User: How does this 64-residue minibinder sit on its target, a putative pre-16S rRNA nuclease from Clostridia?

Target: MVILSVDYGDVRTGIAVCDKNELLASPIGTINQPDVEKLCDEIIKICNEYKAEMICLGLPKNMDGSEGFRAEHVKEFAEILREKSGLPLEFVDERLTTVAAHRALNETNTRGKKRKNIVDTVSAVMILENFLTIRKNQK

Starting design: SDEIIRLLMKGMRASKEEDLLRLKREFERVVAEEEDVDAETRVMYRMFEEILRLKLKRVREAQQ

Here is the predicted structure of the unmutated complex.
């Protein structure tokens, strides 16, 4: 299945995609778009280009498994994206991963734009790699 | 630098075991030589190392 991963952020959103055989995740890039509706339109354009059949998003849960303000924000975005894309959408738990550390540092917004775009792209690939591992372990 | 960025993108796009192993070693060498690395860059490097590890695992399992 061709799967698109989304590392959603208020300003920058990282995107990655896998092959139909789910062997390897590849980076697409980072979208700099704070408007949720326009962001969804850009993601849908990428989904159409790569013929994505599913979307996965990172979900930043608290370490005890509870969901805080950030997780609810991601879920709100996910509902808009699911409705507009018409694609199935799954969450990837970010606990115990370096993606959670990335999200904490990103909220300080202390880095140069070029490096932030690369970090967000790497994060999107990491989310997808984790999701592919989970799917493969479904036996 | 631009060299590190190219290495990261190469590694994320690599699909063959020998390429992944070579890029992993090259990345480890470059990181070991860097001074004064900030926290966000360290997190990105850790993510990249884990990406390579997961890719290697998946490629090796597909060959079995």
């Amino acid at each position: 299945m061709v799967i698109l991963s989304v590392d959603y952020g208020d300003v920058r959103t990282g995107i990655a995609v896998c092959d139909k055989n789910e062997l390897l995740a590849s980076p697409i890039g980072t979208i700099n778009q704070p408007d949720v509706e326009k962001l969804c339109d850009e993601i849908i354009k990428i989904c159409n280009e790569y013929k994505a059949e599913m979307i996965c998003l990172g979900l930043p849960k608290n370490m005890d498994g509870s969901e805080g303000f950030r997780a609810e924000h991601v879920k709100e975005f996910a509902e808009i994206l699911r409705e507009k894309s018409g694609l199935p959408l799954e969450f990837v738990d970010e606990r115990l991963t370096t993606v959670a550390a990335h999200r904490a540092l990103n909220e300080t917004n202390t880095r140069g734009k070029k490096r932030k775009n690369i970090v967000d792209t790497v994060s999107a690939v990491m989310i997808l790699e984790n999701f592919l591992t989970i799917r493969k372990n479904q036996k | 630098s631009d060299e590190i960025i190219r290495l990261l993108m190469k590694g994320m796009r690599a699909s063959k075991e020998e390429d992944l192993l070579r890029l992993k070693r090259e990345f480890e060498r470059v990181v070991a030589e860097e001074e004064d690395v900030d926290a966000e860059t360290r997190v990105m490097y850790r993510m990249f190392e884990e990406i390579l590890r997961l890719k290697l695992k998946r490629v090796r399992e597909a060959q079995q």

Reply: The binder's third helix lays Met44, Met47 and Ile51 against a nonpolar target patch around Val119, Val122 and Met126, while its first helix touches the target's Pro27 and Ile118. Salt bridges to the target's Arg111, Glu129 and Lys136 flank this core. All structures and binding outcomes here are computed, not measured. Each round changes the reference, the best design so far.

User: Is M44A predicted to strengthen or weaken binding?

Reply: It is predicted to weaken it. Met44 rests against the target's Val119 and Val122, whereas alanine makes no lasting contact, probably because it is too short. The reference stays.

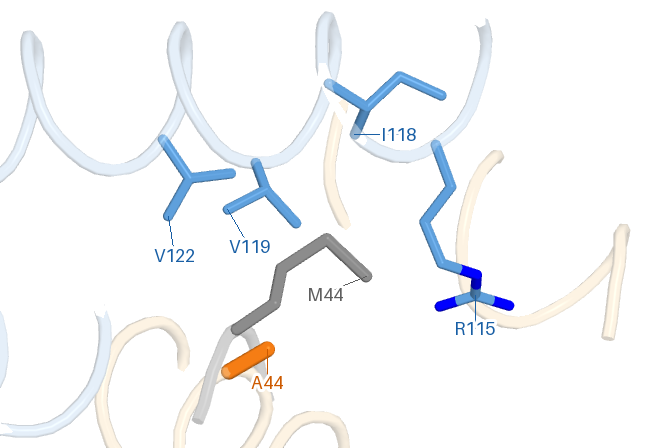
M44A near the target's Val119 and Val122, with the old side chain gray, the new one orange and target residues blue. Here and below, any dashes link polar atoms that lie close in one sampled model; a bond that most other predictions lack is treated as absent in the text.

User: Does I51L push affinity up or down?

Reply: Up, by prediction, so it joins the reference. Ile51 touches the target's Val122, Val125 and Met126; leucine keeps only Met126, while the binder's Val59 gains the target's Leu24. Several other contacts disappear, so the benefit may lie in fit, or in leucine's greater preference for helices.

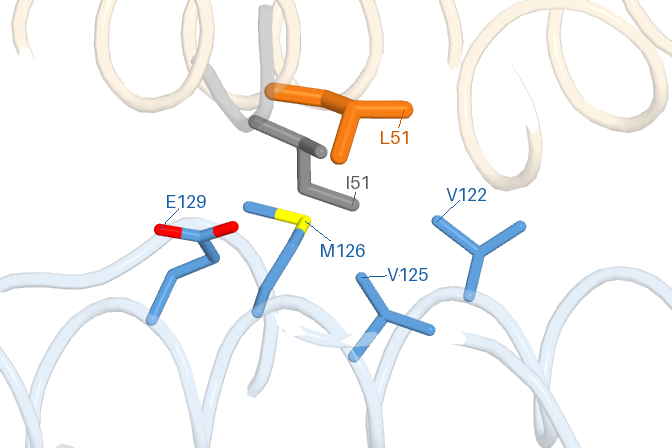
I51L beside the target's Val122, Val125 and Met126.

User: Do M47I and K55M together do anything to binding?

Reply: Yes, they greatly weaken predicted binding. In the reference, Met47 nestles among the target's Thr98, Val119, Val122 and Met126, and Lys55 leans on the target's Leu24. The variant cannot be placed reliably. Branched isoleucine may fit poorly where flexible methionine sits, but either change could be responsible.

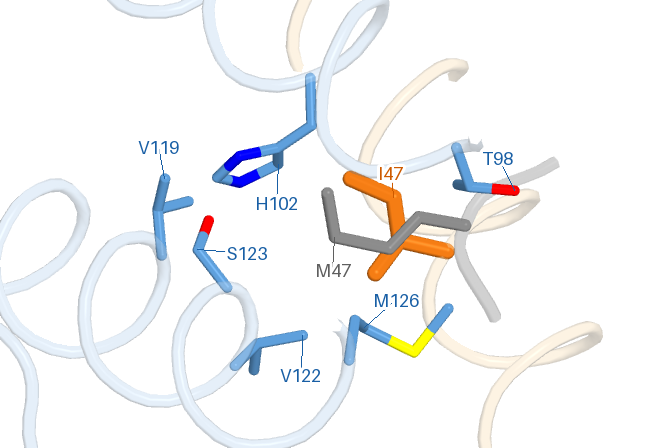
M47I among the target's Thr98, Val119, Val122 and Met126.

User: Is K55M with R58V an upgrade?

Reply: No, a large predicted downgrade, with no dependable pose. The binder's Arg58 normally hydrogen-bonds to the target backbone at Glu22 and Leu23 and pairs with the target's Glu129. Valine's side chain can do neither, though K55M, shared with the previous round, is also suspect.

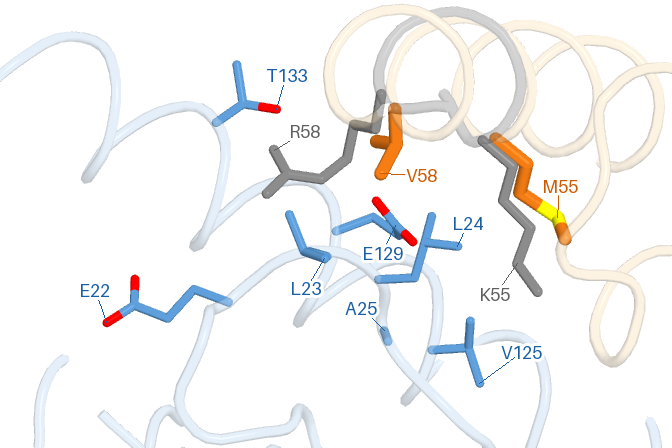
R58V and K55M laid onto the earlier pose, near the target's Glu22, Leu23, Leu24 and Glu129.

User: Would a variant with R46Y and R58Y outcompete the reference?

Reply: Plausibly not; they look evenly matched in the predictions, and the reference stays. Binder position 46 hardly engages either way. Tyr58 gives up the salt bridge but keeps the bond to the target's Glu22 backbone and lies against its Leu132, Thr133 and Lys136, which may compensate.

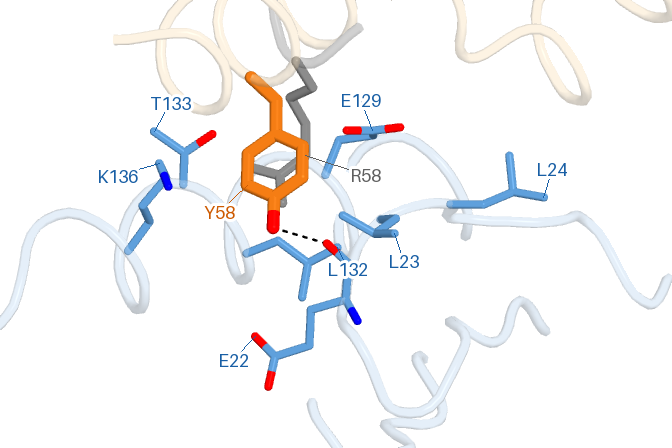
R58Y near the target's Glu22, Leu132, Thr133 and Lys136.

User: Should I expect I5L to strengthen or weaken binding?

Reply: Neither; predicted binding stays about the same. Both side chains reach from the first helix to the target's Arg115 and Ile118, suggesting that either nonpolar shape serves. The binder keeps Ile5.

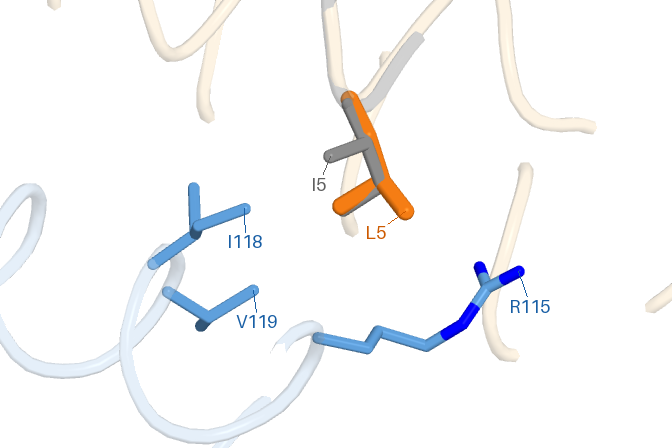
I5L beside the target's Arg115 and Ile118.

User: Which way do S15V and E50Y move affinity?

Reply: Far down in the predictions, leaving no trustworthy pose. The binder's Ser15, in a loop, only grazes the target's Leu24, while its Glu50 hydrogen-bonds to the target's Thr98 and touches Met126. A bulky ring might disrupt that arrangement, but the two changes cannot be separated.

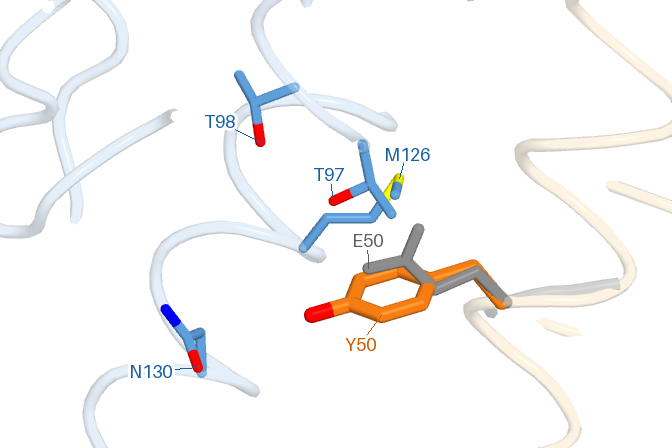
E50Y near the target's Thr98 and Met126.

User: Does M44L with L54S make any difference?

Reply: Yes, it strengthens predicted binding, and both changes enter the reference. Met44 has been resting on the target's Arg115; leucine meets Val119 instead, a natural nonpolar partner. Further along the third helix, Ser54 hydrogen-bonds to the target's Glu129, which Leu54 merely touches. Both look like better chemical matches, though neither can take the credit alone.

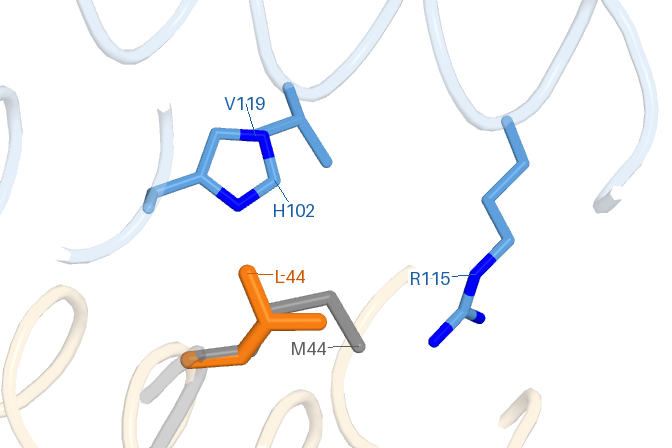
M44L near the target's His102, Arg115 and Val119.

User: Is K55N an upgrade?

Reply: No, a steep computed downgrade. Lys55 lies against the target's Leu24, whereas asparagine only brushes Glu129, and the binder's Val59 loses Leu24 too. A long side chain seems necessary to reach this target loop.

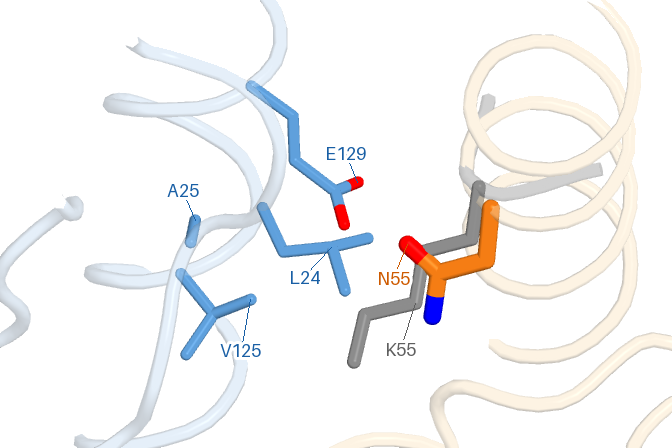
K55N near the target's Leu24 and Glu129.

User: Would E40K with R58N beat the reference to the target?

Reply: No, it is expected to lose badly. The binder's Glu40 pairs with the target's Arg111 and Arg115; lysine loses both bridges and brings a like charge. Asn58 hydrogen-bonds to the target's Glu129 and Thr133 but releases the backbone of Glu22 and Leu23. Either loss could matter.

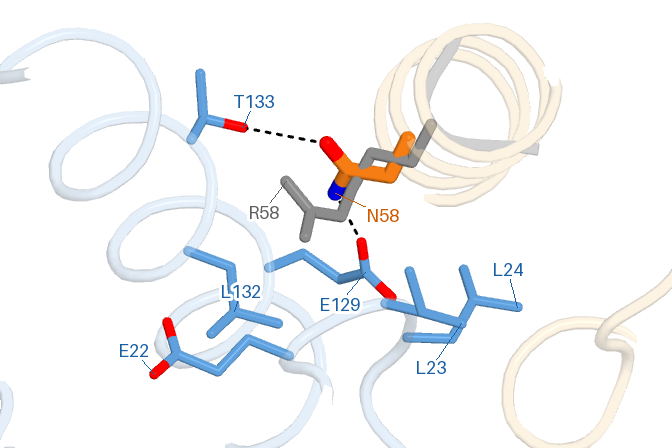
R58N near the target's Glu22, Leu23, Glu129 and Thr133.

User: Are M9V and V59F predicted to strengthen or weaken binding?

Reply: They are predicted to weaken it greatly, and the binder sits differently. Its position 9 moves from the target's Ile118 to Val125 and Met126, while Phe59 loses valine's hold on the target's Leu24. The contacts don't reveal which change drives the shift.

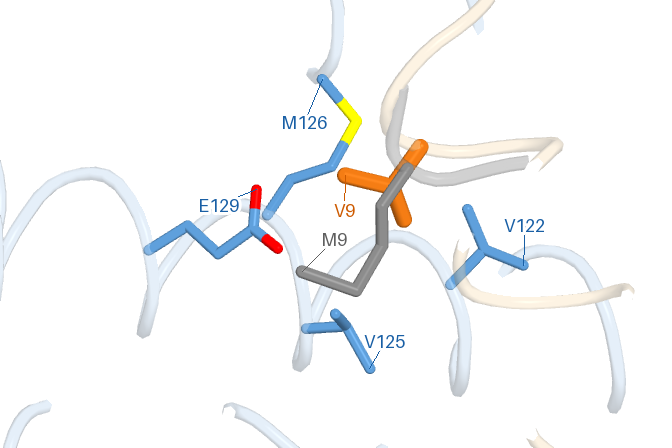
M9V near the target's Val125 and Met126, with the old binder laid onto the new pose.

User: Do M12V and E61P send affinity up or down?

Reply: Sharply down, as modelled. Val12 keeps methionine's contacts with the target's Pro27, Val122 and Val125 but misses Thr121. Pro61 removes a salt bridge to the target's Lys136 and may distort the third helix, where Arg58 loses a bond to the target backbone. Both changes could contribute.

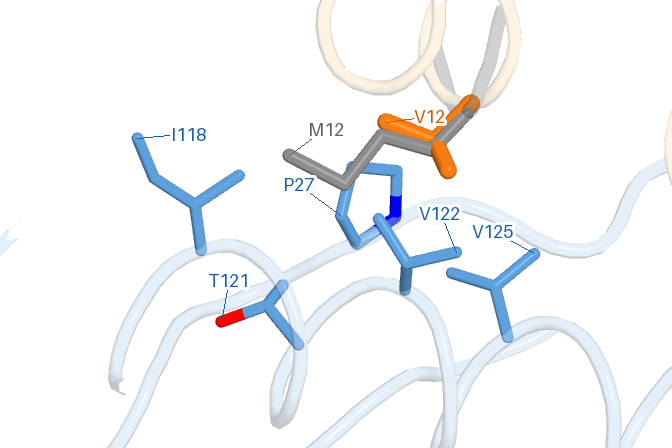
M12V among the target's Pro27, Thr121, Val122 and Val125.

User: Does I5L with L44P affect binding at all?

Reply: Yes, predicted binding weakens. Pro44 loses leucine's contact with the target's Val119, and the binder's nearby Asp38 and Glu40 lose bridges to the target's Arg111 and Arg115, respectively. Since I5L alone is neutral on an earlier reference, helix-breaking proline is the likelier cause.

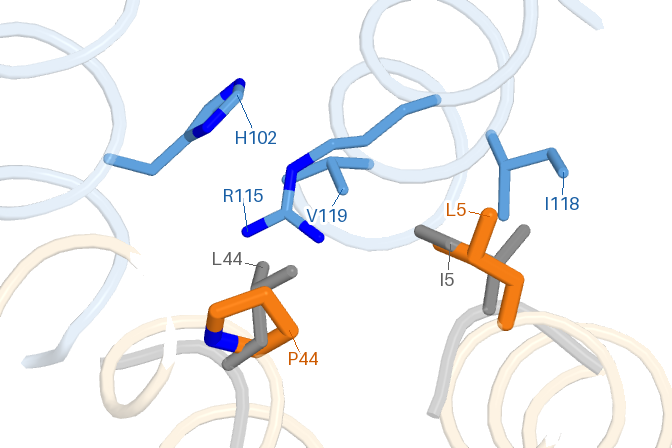
I5L and L44P near the target's Arg115, Ile118 and Val119.

User: Is M9E an upgrade?

Reply: No, more of a predicted sidegrade, so the binder keeps Met9. Glutamate touches the target's Ile118 as methionine does, perhaps using its carbon stem while the charge stays in water.

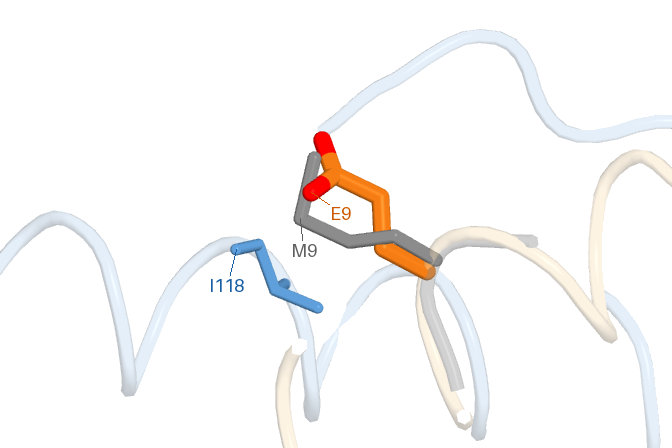
M9E beside the target's Ile118.

User: Would R13P with E61N outcompete the reference?

Reply: No, it is predicted to lose. Pro13 retains arginine's contact with the target's Pro27 but may strain the first helix. Asn61 only skims the target's Lys136, giving up the salt bridge. Either could explain the decline.

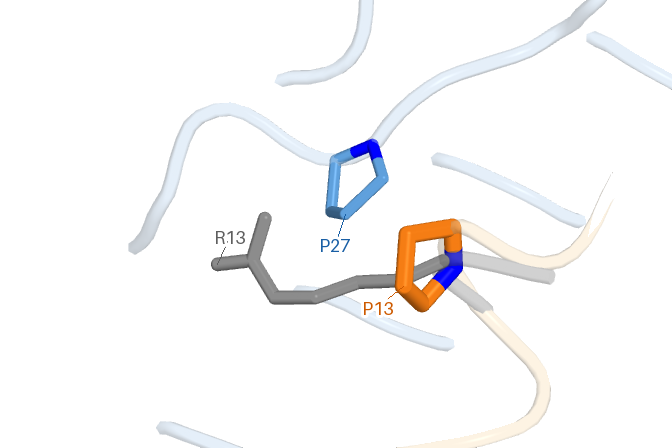
R13P beside the target's Pro27.

User: Is T41D expected to strengthen or weaken binding?

Reply: Neither; computed binding is about level, and the reference stands. Thr41 scarcely reaches the target's Arg115, while aspartate pairs with both it and Arg111. Those new contacts don't explain the flat result, though exposed salt bridges often add little.

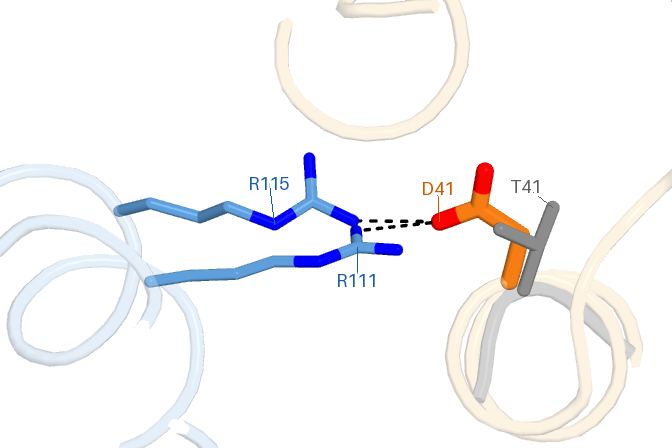
T41D near the target's Arg111 and Arg115.

User: Does K55R push affinity up or down?

Reply: Up, by prediction, and it enters the reference. Arginine keeps lysine's contact with the target's Leu24 and adds a hydrogen bond to the Ala25 backbone and a salt bridge to Glu129. Its long reach and broad charged tip probably help it span the target's loop and helix. Meanwhile the binder's Arg58 gives up its own bridge to Glu129, and Ala62 meets the target's Leu23.

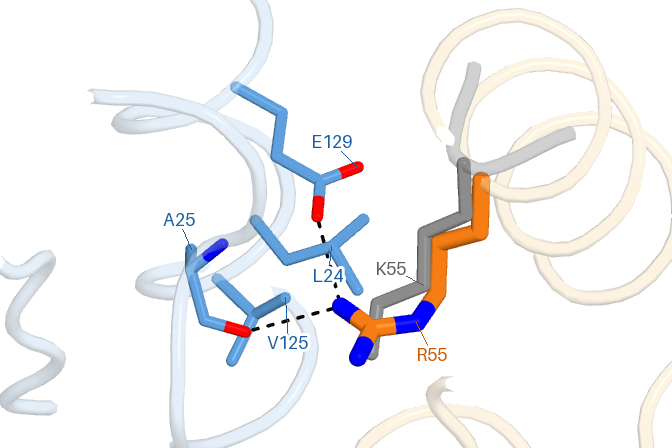
K55R near the target's Leu24, Ala25 and Glu129.

User: Which design is best overall, and what does this target want?

Reply: The best carries M44L, I51L, L54S and K55R. It is predicted to bind far better than the start, with a confidently modelled interface.

Final design: SDEIIRLLMKGMRASKEEDLLRLKREFERVVAEEEDVDAETRVLYRMFEELLRSRLKRVREAQQ

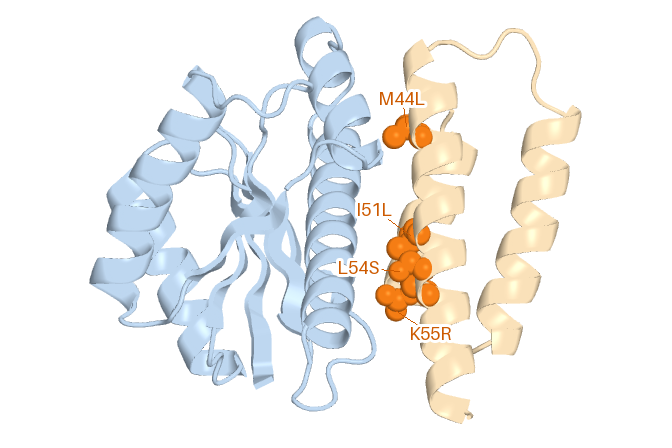
The final complex, with the target pale blue, the binder pale orange and side chains that differ from the start as orange spheres.

The predictions favor a nonpolar center, with the binder's Leu44, Leu51, Met12 and Met47 covering the target helix from Val119 to Met126. Beside it, they favor arginine at binder position 55, reaching the target's Leu24 loop and Glu129, a small polar residue at 54, and a long hydrogen-bond donor, arginine or tyrosine, at 58. The binder's glutamates at 40, 50 and 61 suit the target's Arg111, Thr98 and Lys136, respectively. Among these positions, only 44, 51 and 55 have evidence from single changes, so the rest are less certain.

Binder positions 5, 9 and 41 tolerate the single changes tried, without predicted gain. The predictions argue against short side chains at 44 or 55 and, more tentatively, against a positive charge at 40 or proline in the contacting helices.